User: The target is a HigA2-like helix-turn-helix domain-containing protein from Pseudomonas, possibly just one domain of it. The binder is a 91-residue minibinder.

Target sequence: MSEVDGSDYGVNEALGYPDAGERRAKSEYVMKIGILLETGRLDKTEAAQKLGLSEAELDEMLRGKFRDLTVAKISEYLNLLLDTRS

Starting binder: SPLKLNADELIALVYKGYELVVEFREAIENGESDEIKSSLETELMETIGLIARGFPQFARENPSTDEAEFILFFFAVFVDHAKRLRAIRHN

Co-folded model of the target and the binder:
């Protein structure tokens, strides 16, 4: 069951963003990655290495700078980190 | 200026807010003590308040940036979930 199920529908329409569904999905996946690191048994340097990103690139993604990333790519990143955590 | 927050500060509040929404919902669902639920509610409302007071100037100075969009998206999520959870708790 989604944590944000049914309640976030109007945010993107109120803002007029053309990619409302895609931006929502990216934001949700990125937040899950960020929380994984914040509560983490996973170090940011190690996570960046596993994702093939510099720490700076990871930091930018975690701040919402993901226009050049696809939903599929961010989902892949999350899965890579979930596969390696204990 | 009265409350000027930079991107780093606002993003940190966004991540804190998400964790607090989750913790508050779980505390309600698990029947935790009123003291625990009240503490989580207070922290969540304080976090929402800081974003609400600090985000408008940031957004004016940084219009249509990816960070502004990310912060605004989760702020709306937090306001909605906090309203719902408070209604459930105080019902």
């Amino acid at each position: 069951m989604s944590e944000v199920d049914g309640s976030d529908y109007g945010v993107n329409e109120a803002l007029g963003y053309p990619d409302a569904g895609e931006r929502r999905a990216k934001s949700e996946y990125v937040m899950k990655i960020g929380i994984l690191l914040e509560t983490g048994r996973l170090d940011k340097t190690e996570a960046a290495q596993k994702l093939g990103l510099s720490e700076a690139e990871l930091d930018e993604m975690l701040r919402g700078k993901f226009r050049d990333l696809t939903v599929a790519k961010i989902s892949e990143y999350l899965n890579l980190l979930l596969d390696t955590r204990s | 200026s009265p409350l000027k927050l930079n991107a780093d500060e606002l993003i940190a509040l966004v991540y804190k807010g998400y964790e607090l929404v989750v913790e508050f919902r779980e505390a309600i669902e698990n029947g935790e003590s009123d003291e625990i639920k009240s503490s989580l509610e207070t922290e969540l409302m304080e976090t929402i308040g800081l974003i609400a007071r600090g985000f408008p100037q940031f957004a004016r100075e940084n219009p249509s940036t990816d960070e502004a969009e990310f912060i605004l998206f989760f702020f709306a999520v937090f306001v909605d979930h906090a309203k719902r959870l408070r209604a459930i708790r105080h019902n």

What is the site like?

Model: It is mostly helical. The target's Ser27, Val30, Met31, Gly34 and Ile35 form a largely nonpolar strip, bordered by the basic Arg23, Arg24, Arg63, Lys65 and Arg67 and the acidic Glu28 and Glu38. The binder meets it with helices 1 and 3. All structures and binding outcomes here come from computation, not measurement. Each candidate is compared with the parent sequence, meaning the best design so far.

User: What do S64G and F78I do to the starting binder?

Model: This candidate is predicted to bind about as tightly as the parent sequence, which stays. Neither position 64, in a binder loop, nor position 78, in helix 3, keeps a consistent hold on the target before or after. The binder shifts, gaining contact with the target's Tyr17, Ala20 and Glu28 while losing some at Arg63 and Lys65, a trade that may even out.

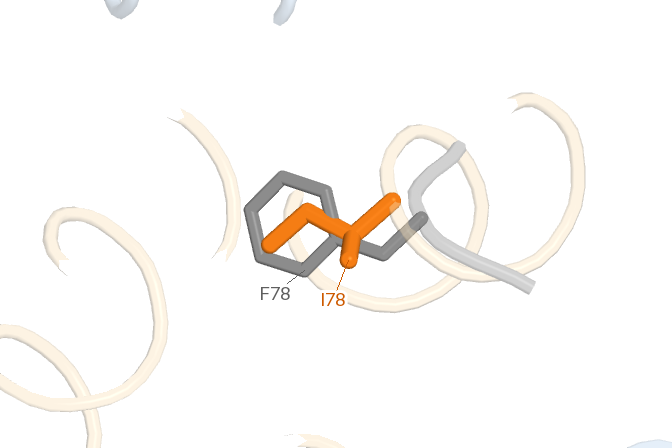
F78I, with the old binder overlaid on the new pose, the old side chain gray and the new orange; target residues, otherwise blue, are too distant to appear. Dashes in these pictures mark polar contacts in a single prediction; only those that persist from model to model count as bonds in the text.

User: What about E69V with R84E?

Model: The pair is predicted to bind more weakly. In helix 3, the binder's Glu69 only grazes the target's Arg23, whereas valine rests against Arg23 and Tyr17 in a shifted pose. Position 84 stays out of contact. Removing an acid near an arginine may cost more than the packing returns, though the two mutations aren't separated.

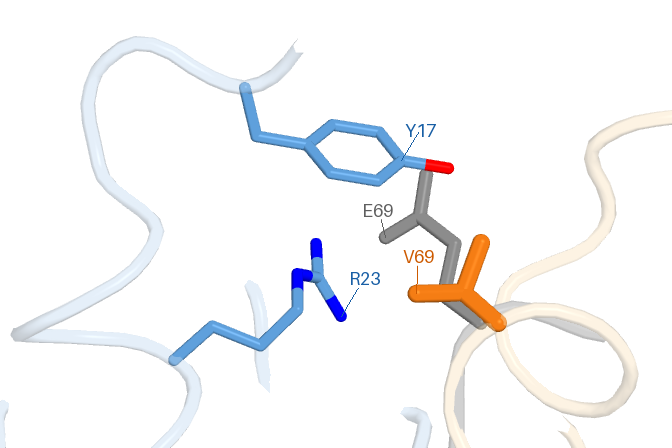
E69V beside the target's Tyr17 and Arg23.

User: And Y15R with E23A?

Model: Predicted binding is weaker. The binder's Tyr15, in helix 1, lies over the target's Met31 and Gly34 and hydrogen-bonds to the Leu62 backbone. Arginine keeps all that, reaches Ile35 and forms a salt bridge with Glu38, while binder position 23 remains off the interface. However, the binder's Glu67 and Phe70 lose interactions with the target's Arg63, and its Glu19 ends up near the like-charged Glu38. Those costs may outweigh the gains.

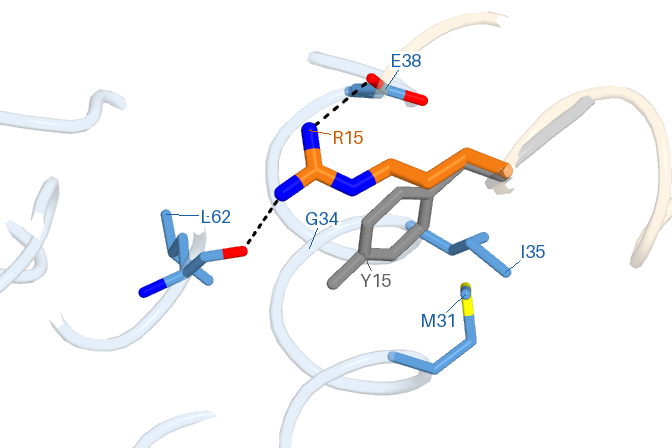
Y15R overlaid on the new pose, with the target's Met31, Gly34, Ile35, Glu38 and Leu62.

User: How do F73Y and F74N fare?

Model: With these, the design is predicted to bind far more weakly. In helix 3, Tyr73 meets the target's Arg24 and Ser27 as phenylalanine does. Asn74 keeps Phe74's contact with the target's Met31 but loses Ser27, and the pose moves. The new hydroxyl or amide may fit poorly, but such modest contact changes don't explain so large a drop.

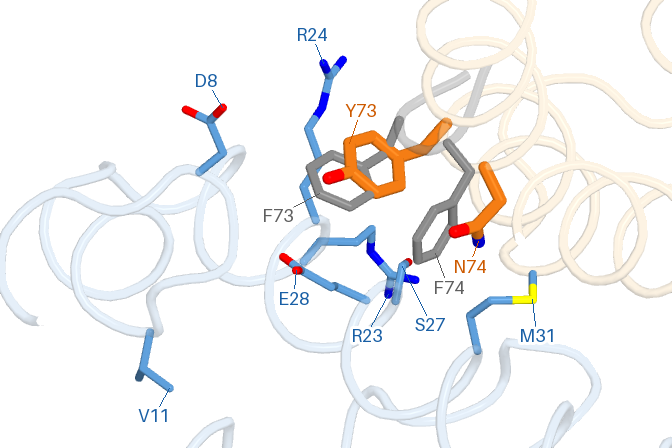
F73Y and F74N near the target's Arg24, Ser27 and Met31.

User: What happens with D66L and V77L?

Model: Binding is predicted to be much weaker. The binder's Asp66 sits against the target's Lys65 and Arg67, while its Val77 has no regular partner. The candidate can't be placed reliably on the target, so its contacts are unknown. Leucine plausibly suits that basic loop less well than aspartate, but V77L may contribute.

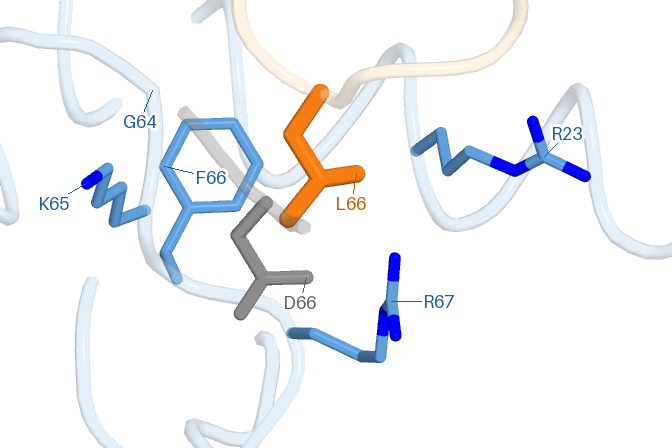
D66L by the target's Gly64, Lys65, Phe66 and Arg67.

User: What about E19A and F70H?

Model: This candidate is predicted to bind more weakly. The binder's Phe70 nestles among the target's Ser27, Val30, Arg63, Gly64 and Phe66. Histidine hydrogen-bonds to the Gly64 backbone but stays against only Gly64 and Phe66 as the pose shifts, so the smaller, more polar ring probably fills the space less well. Ala19 also gives up most of Glu19's contact with the target's Ile35.

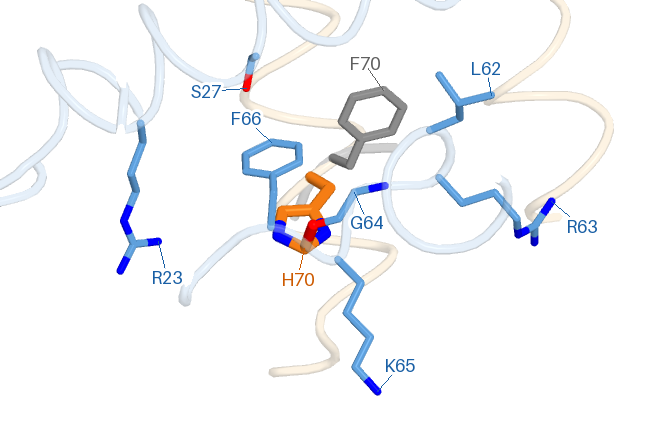
F70H with the target's Ser27, Arg63, Gly64 and Phe66.

User: And E19D with F70I?

Model: Far weaker binding is predicted. No dependable arrangement of the complex emerges, so there are no new contacts to read. Branched isoleucine may be a poor substitute for Phe70's broad, flat ring, although shortening the binder's Glu19, which lies against the target's Ile35, could matter too.

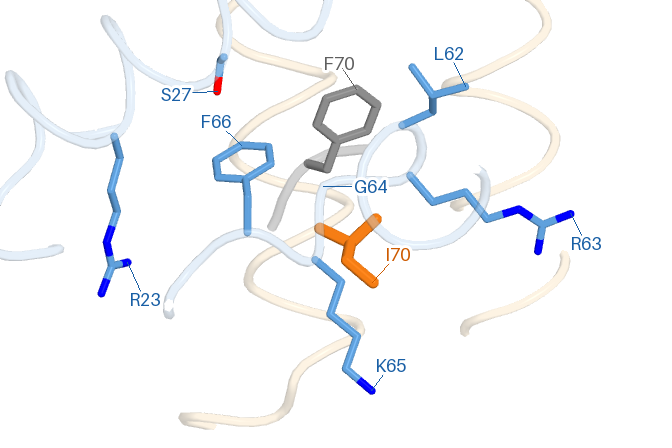
F70I with the target's Ser27, Arg63, Gly64 and Phe66.

User: What if E69V is paired with H81L?

Model: That combination is predicted to bind more weakly. Val69, like Glu69, only skims the target's Arg23, and binder position 81 has no lasting contact either way. Elsewhere, the binder's Phe70 gains the target's Met31, but its Glu19 approaches the target's acidic Glu38. Both E69V candidates fall behind, which suggests that the negative charge at 69 is useful.

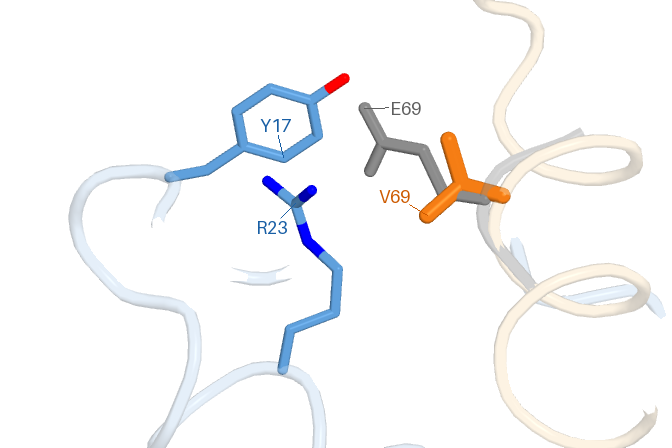
E69V near the target's Tyr17 and Arg23.

User: How about E19D with A76L?

Model: The prediction is weaker binding. The shorter Asp19 hardly reaches the target's Ile35, and binder position 76 doesn't engage the target as alanine or leucine. The lost reach at 19 is a possible cause, apparently not offset by new contact between the binder's Phe70 and the target's Met31.

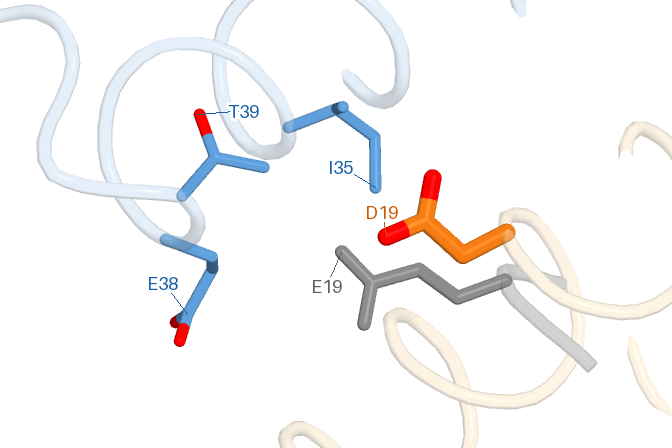
E19D facing the target's Ile35, Glu38 and Thr39.

User: What do D80G and R84G do?

Model: They leave predicted binding about the same. Neither helix 3 position holds the target consistently before or after, and the binder's Phe70 again picks up the target's Met31. Glycine tends to destabilize helices, but no penalty is evident here. The starting binder remains the parent sequence.

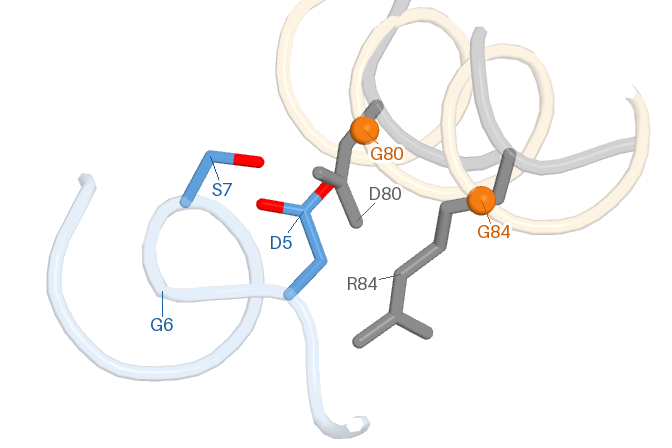
D80G and R84G with the target's Asp5, Gly6 and Ser7.

User: And E19R with S64G?

Model: This candidate is predicted to bind more tightly, and it becomes the parent sequence. Arg19 trades Glu19's contact with the target's Ile35 for a salt bridge with Glu38, placing a long, positive side chain near that acid. The binder's Gly64 just brushes the target's Arg67, where serine has no regular contact. Since S64G also appears in an earlier neutral pair, the charge reversal is the likelier cause, but both mutations carry forward.

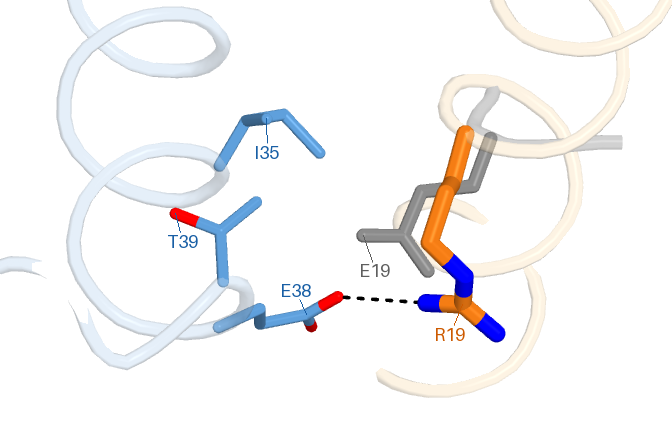
E19R facing the target's Ile35, Glu38 and Thr39.

User: On that parent sequence, what do Y15F and E69R do?

Model: The result is predicted to bind far more weakly. Phe15 still covers the target's Met31 and Gly34 but lacks the hydroxyl to bond with the Leu62 backbone, and loses contact with Glu38. In this parent sequence, the binder's Glu69 forms salt bridges with the target's Arg23 and Arg67. Arg69 forfeits them and, though it touches Tyr17, brings positive charge next to Arg23. Either mutation could hurt.

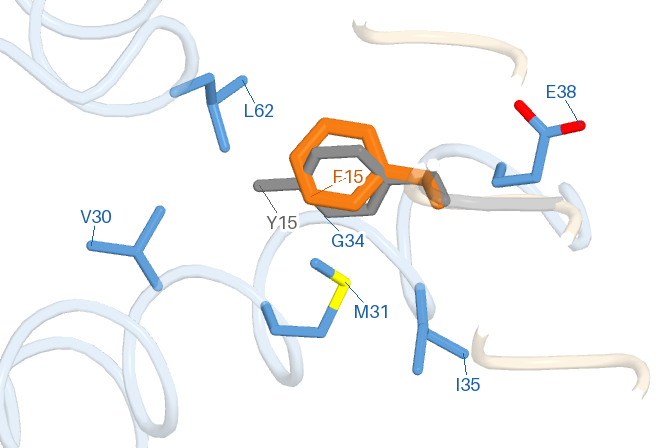
Y15F overlaid on the new pose, with the target's Met31, Gly34, Glu38 and Leu62.

User: What about E69D and F74S?

Model: Tighter binding is predicted, so both mutations join the parent sequence. Asp69 preserves the salt bridges to the target's Arg23 and Arg67 with a shorter side chain. Ser74 still meets the target's Met31 but no longer Ser27. The binder resettles, bringing its Val14 onto Met31 and its Tyr18 into a hydrogen bond with the target's Glu28, while its Asp66 and Glu67 give up some contact with the basic loop. The smaller side chains may permit a better overall fit, though neither can be credited alone.

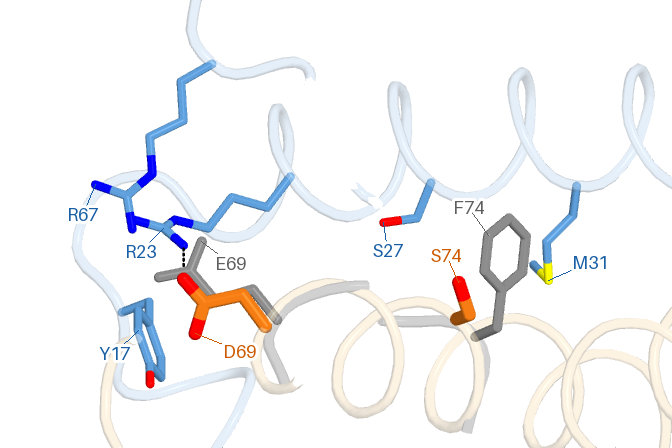
E69D and F74S overlaid on the new pose, with the target's Arg23, Ser27, Met31 and Arg67.

User: How do Y15L and V79R compare?

Model: They are predicted to bind about as tightly and aren't kept. Leu15 stays on the target's Met31 and Gly34 but loses the Leu62 hydrogen bond, and the binder's Arg19 loses its salt bridge. Meanwhile Arg79 lies against the target's Ser7, which valine scarcely reaches, and hydrogen-bonds to its backbone. The gain in helix 3 may balance the losses in helix 1.

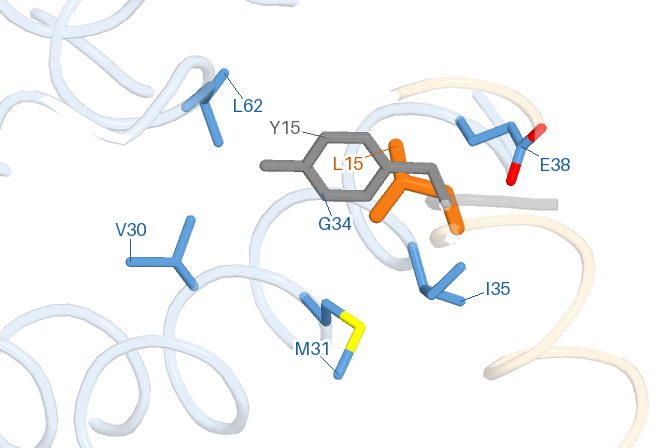
Y15L with the target's Met31, Gly34, Glu38 and Leu62.

User: And E67D with D69Q?

Model: Predicted binding is essentially unchanged, so the parent sequence stays. Asp67 maintains the salt bridge with the target's Arg63. Gln69 replaces the bridges to the target's Arg23 and Arg67 with a hydrogen bond to Arg23, and some contact with Met31 and Arg67 disappears elsewhere. A neutral polar partner for Arg23 may suffice, though the contacts don't fully explain the tolerance.

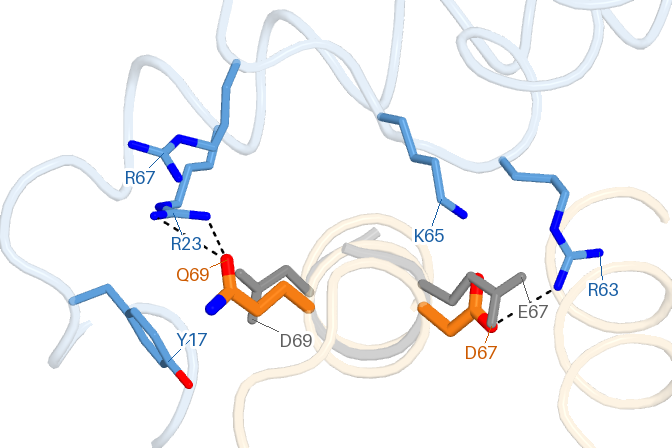
E67D and D69Q among the target's Arg23, Arg63, Lys65 and Arg67.

User: What happens with D80E and K83R?

Model: This candidate is predicted to bind much like the parent sequence and doesn't replace it. Glu80 loses Asp80's salt bridge with the target's Arg24, and Arg83 loses Lys83's faint contact with the target's Asp5 and Ser7. These interactions probably contribute little.

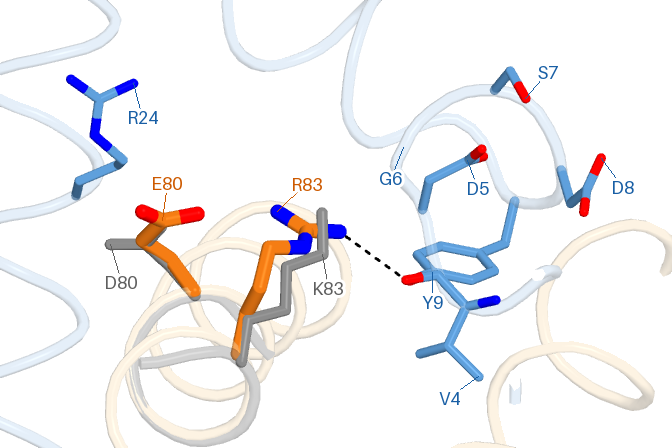
D80E and K83R near the target's Asp5, Ser7 and Arg24.

User: How about Y15W with V79Q?

Model: Together they are predicted to bind more weakly. Trp15 retains tyrosine's contacts, including the backbone hydrogen bond, and adds packing with the target's Val30 and Leu62. Gln79 meets the target's Val11. Yet the binder's Val14 comes off the target's Met31, and its Tyr18 off Glu28. The bulkier ring may displace helix 1, though V79Q's share is unknown.

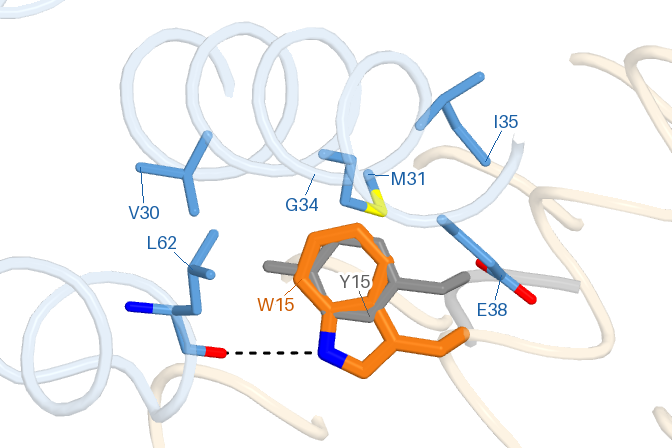
Y15W with the target's Val30, Met31, Gly34 and Leu62.

User: And Y15M with P56L?

Model: Weaker binding is predicted here too. Met15 touches the target's Met31, Gly34 and Glu38 without the Leu62 hydrogen bond. Position 56, in helix 2, stays off the target. The binder's Gly64 and Leu72 also lose their holds on the target's Arg67 and Tyr17, respectively. The Leu15 candidate loses the same Leu62 bond with no net penalty, so these other losses or the proline's removal may matter.

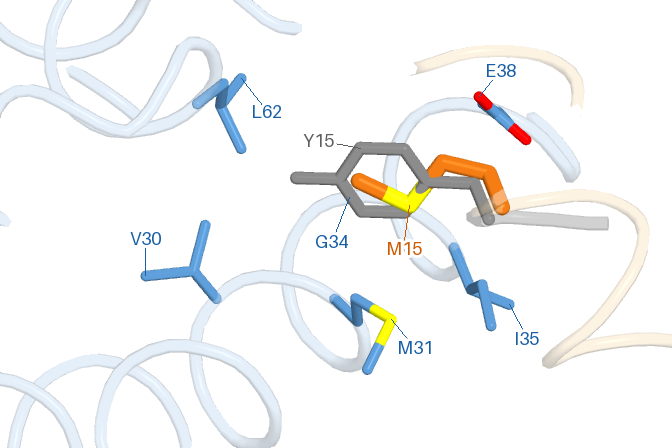
Y15M with the target's Met31, Gly34, Glu38 and Leu62.

User: What do F75L and K83R do?

Model: The design is predicted to bind about equally tightly, and neither mutation is kept. Phe75 rests on the target's Tyr9, whereas leucine only grazes Tyr9 and Val11. Arg83 again drops lysine's faint contacts. New packing by the binder's Ile48, Asp66 and Phe78 may compensate.

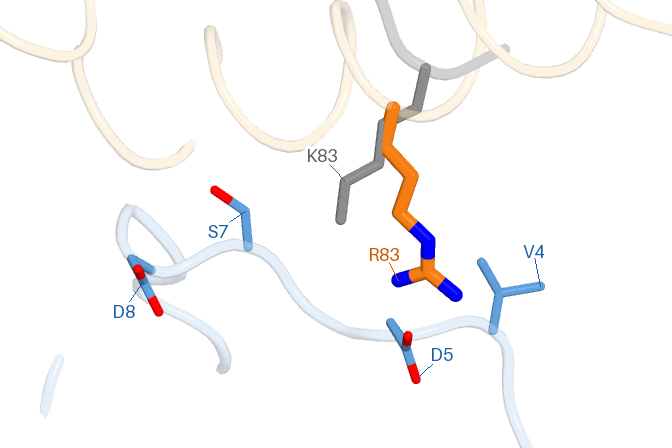
K83R near the target's Val4, Asp5, Ser7 and Asp8.

User: Which design ranks best overall?

Model: The one carrying E19R, S64G, E69D and F74S. It is predicted to bind far more tightly than the starting binder, with a confidently modelled interface.

Final sequence: SPLKLNADELIALVYKGYRLVVEFREAIENGESDEIKSSLETELMETIGLIARGFPQFARENPGTDEADFILFSFAVFVDHAKRLRAIRHN

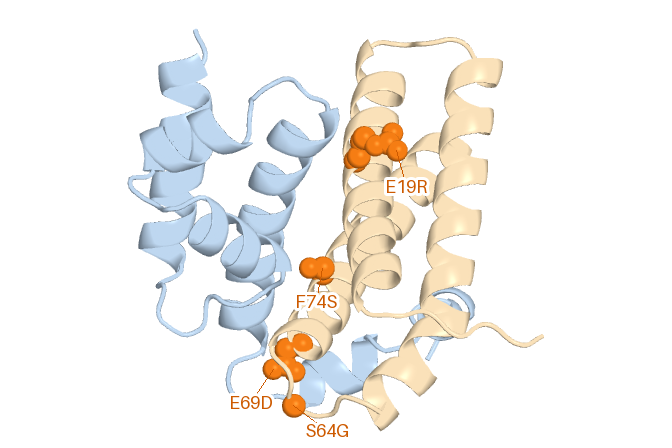
The whole final complex, with the target pale blue, the binder pale orange and the side chains that differ from the start as orange spheres.

User: So what does this target want from a binder?

Model: The predictions favor aromatic packing along the target's helical strip, surrounded by complementary charges. In binder helix 1, Tyr15 covers the target's Met31 and Gly34 and bonds to the Leu62 backbone, Tyr18 reaches from the target's Glu28 to Ile35, and Arg19 pairs with its Glu38. In helix 3, Phe70 fills the space by the target's Val30 and Phe66, while Leu72 and Phe73 cover its Ala14 and Tyr17. Serine suits position 74, at least alongside Asp69.

They also favor acids at binder positions 8, 66, 67 and 69, facing the target's Arg63, Arg67 and Arg23, although glutamine is tolerated at 69. Positions 80 and 83 appear permissive.

Because the mutations come in pairs, the cautions are inferences. The predictions argue against valine or arginine at 69, leucine at 66, histidine or isoleucine at 70, short side chains at 19, Tyr73 combined with Asn74, and most replacements for Tyr15.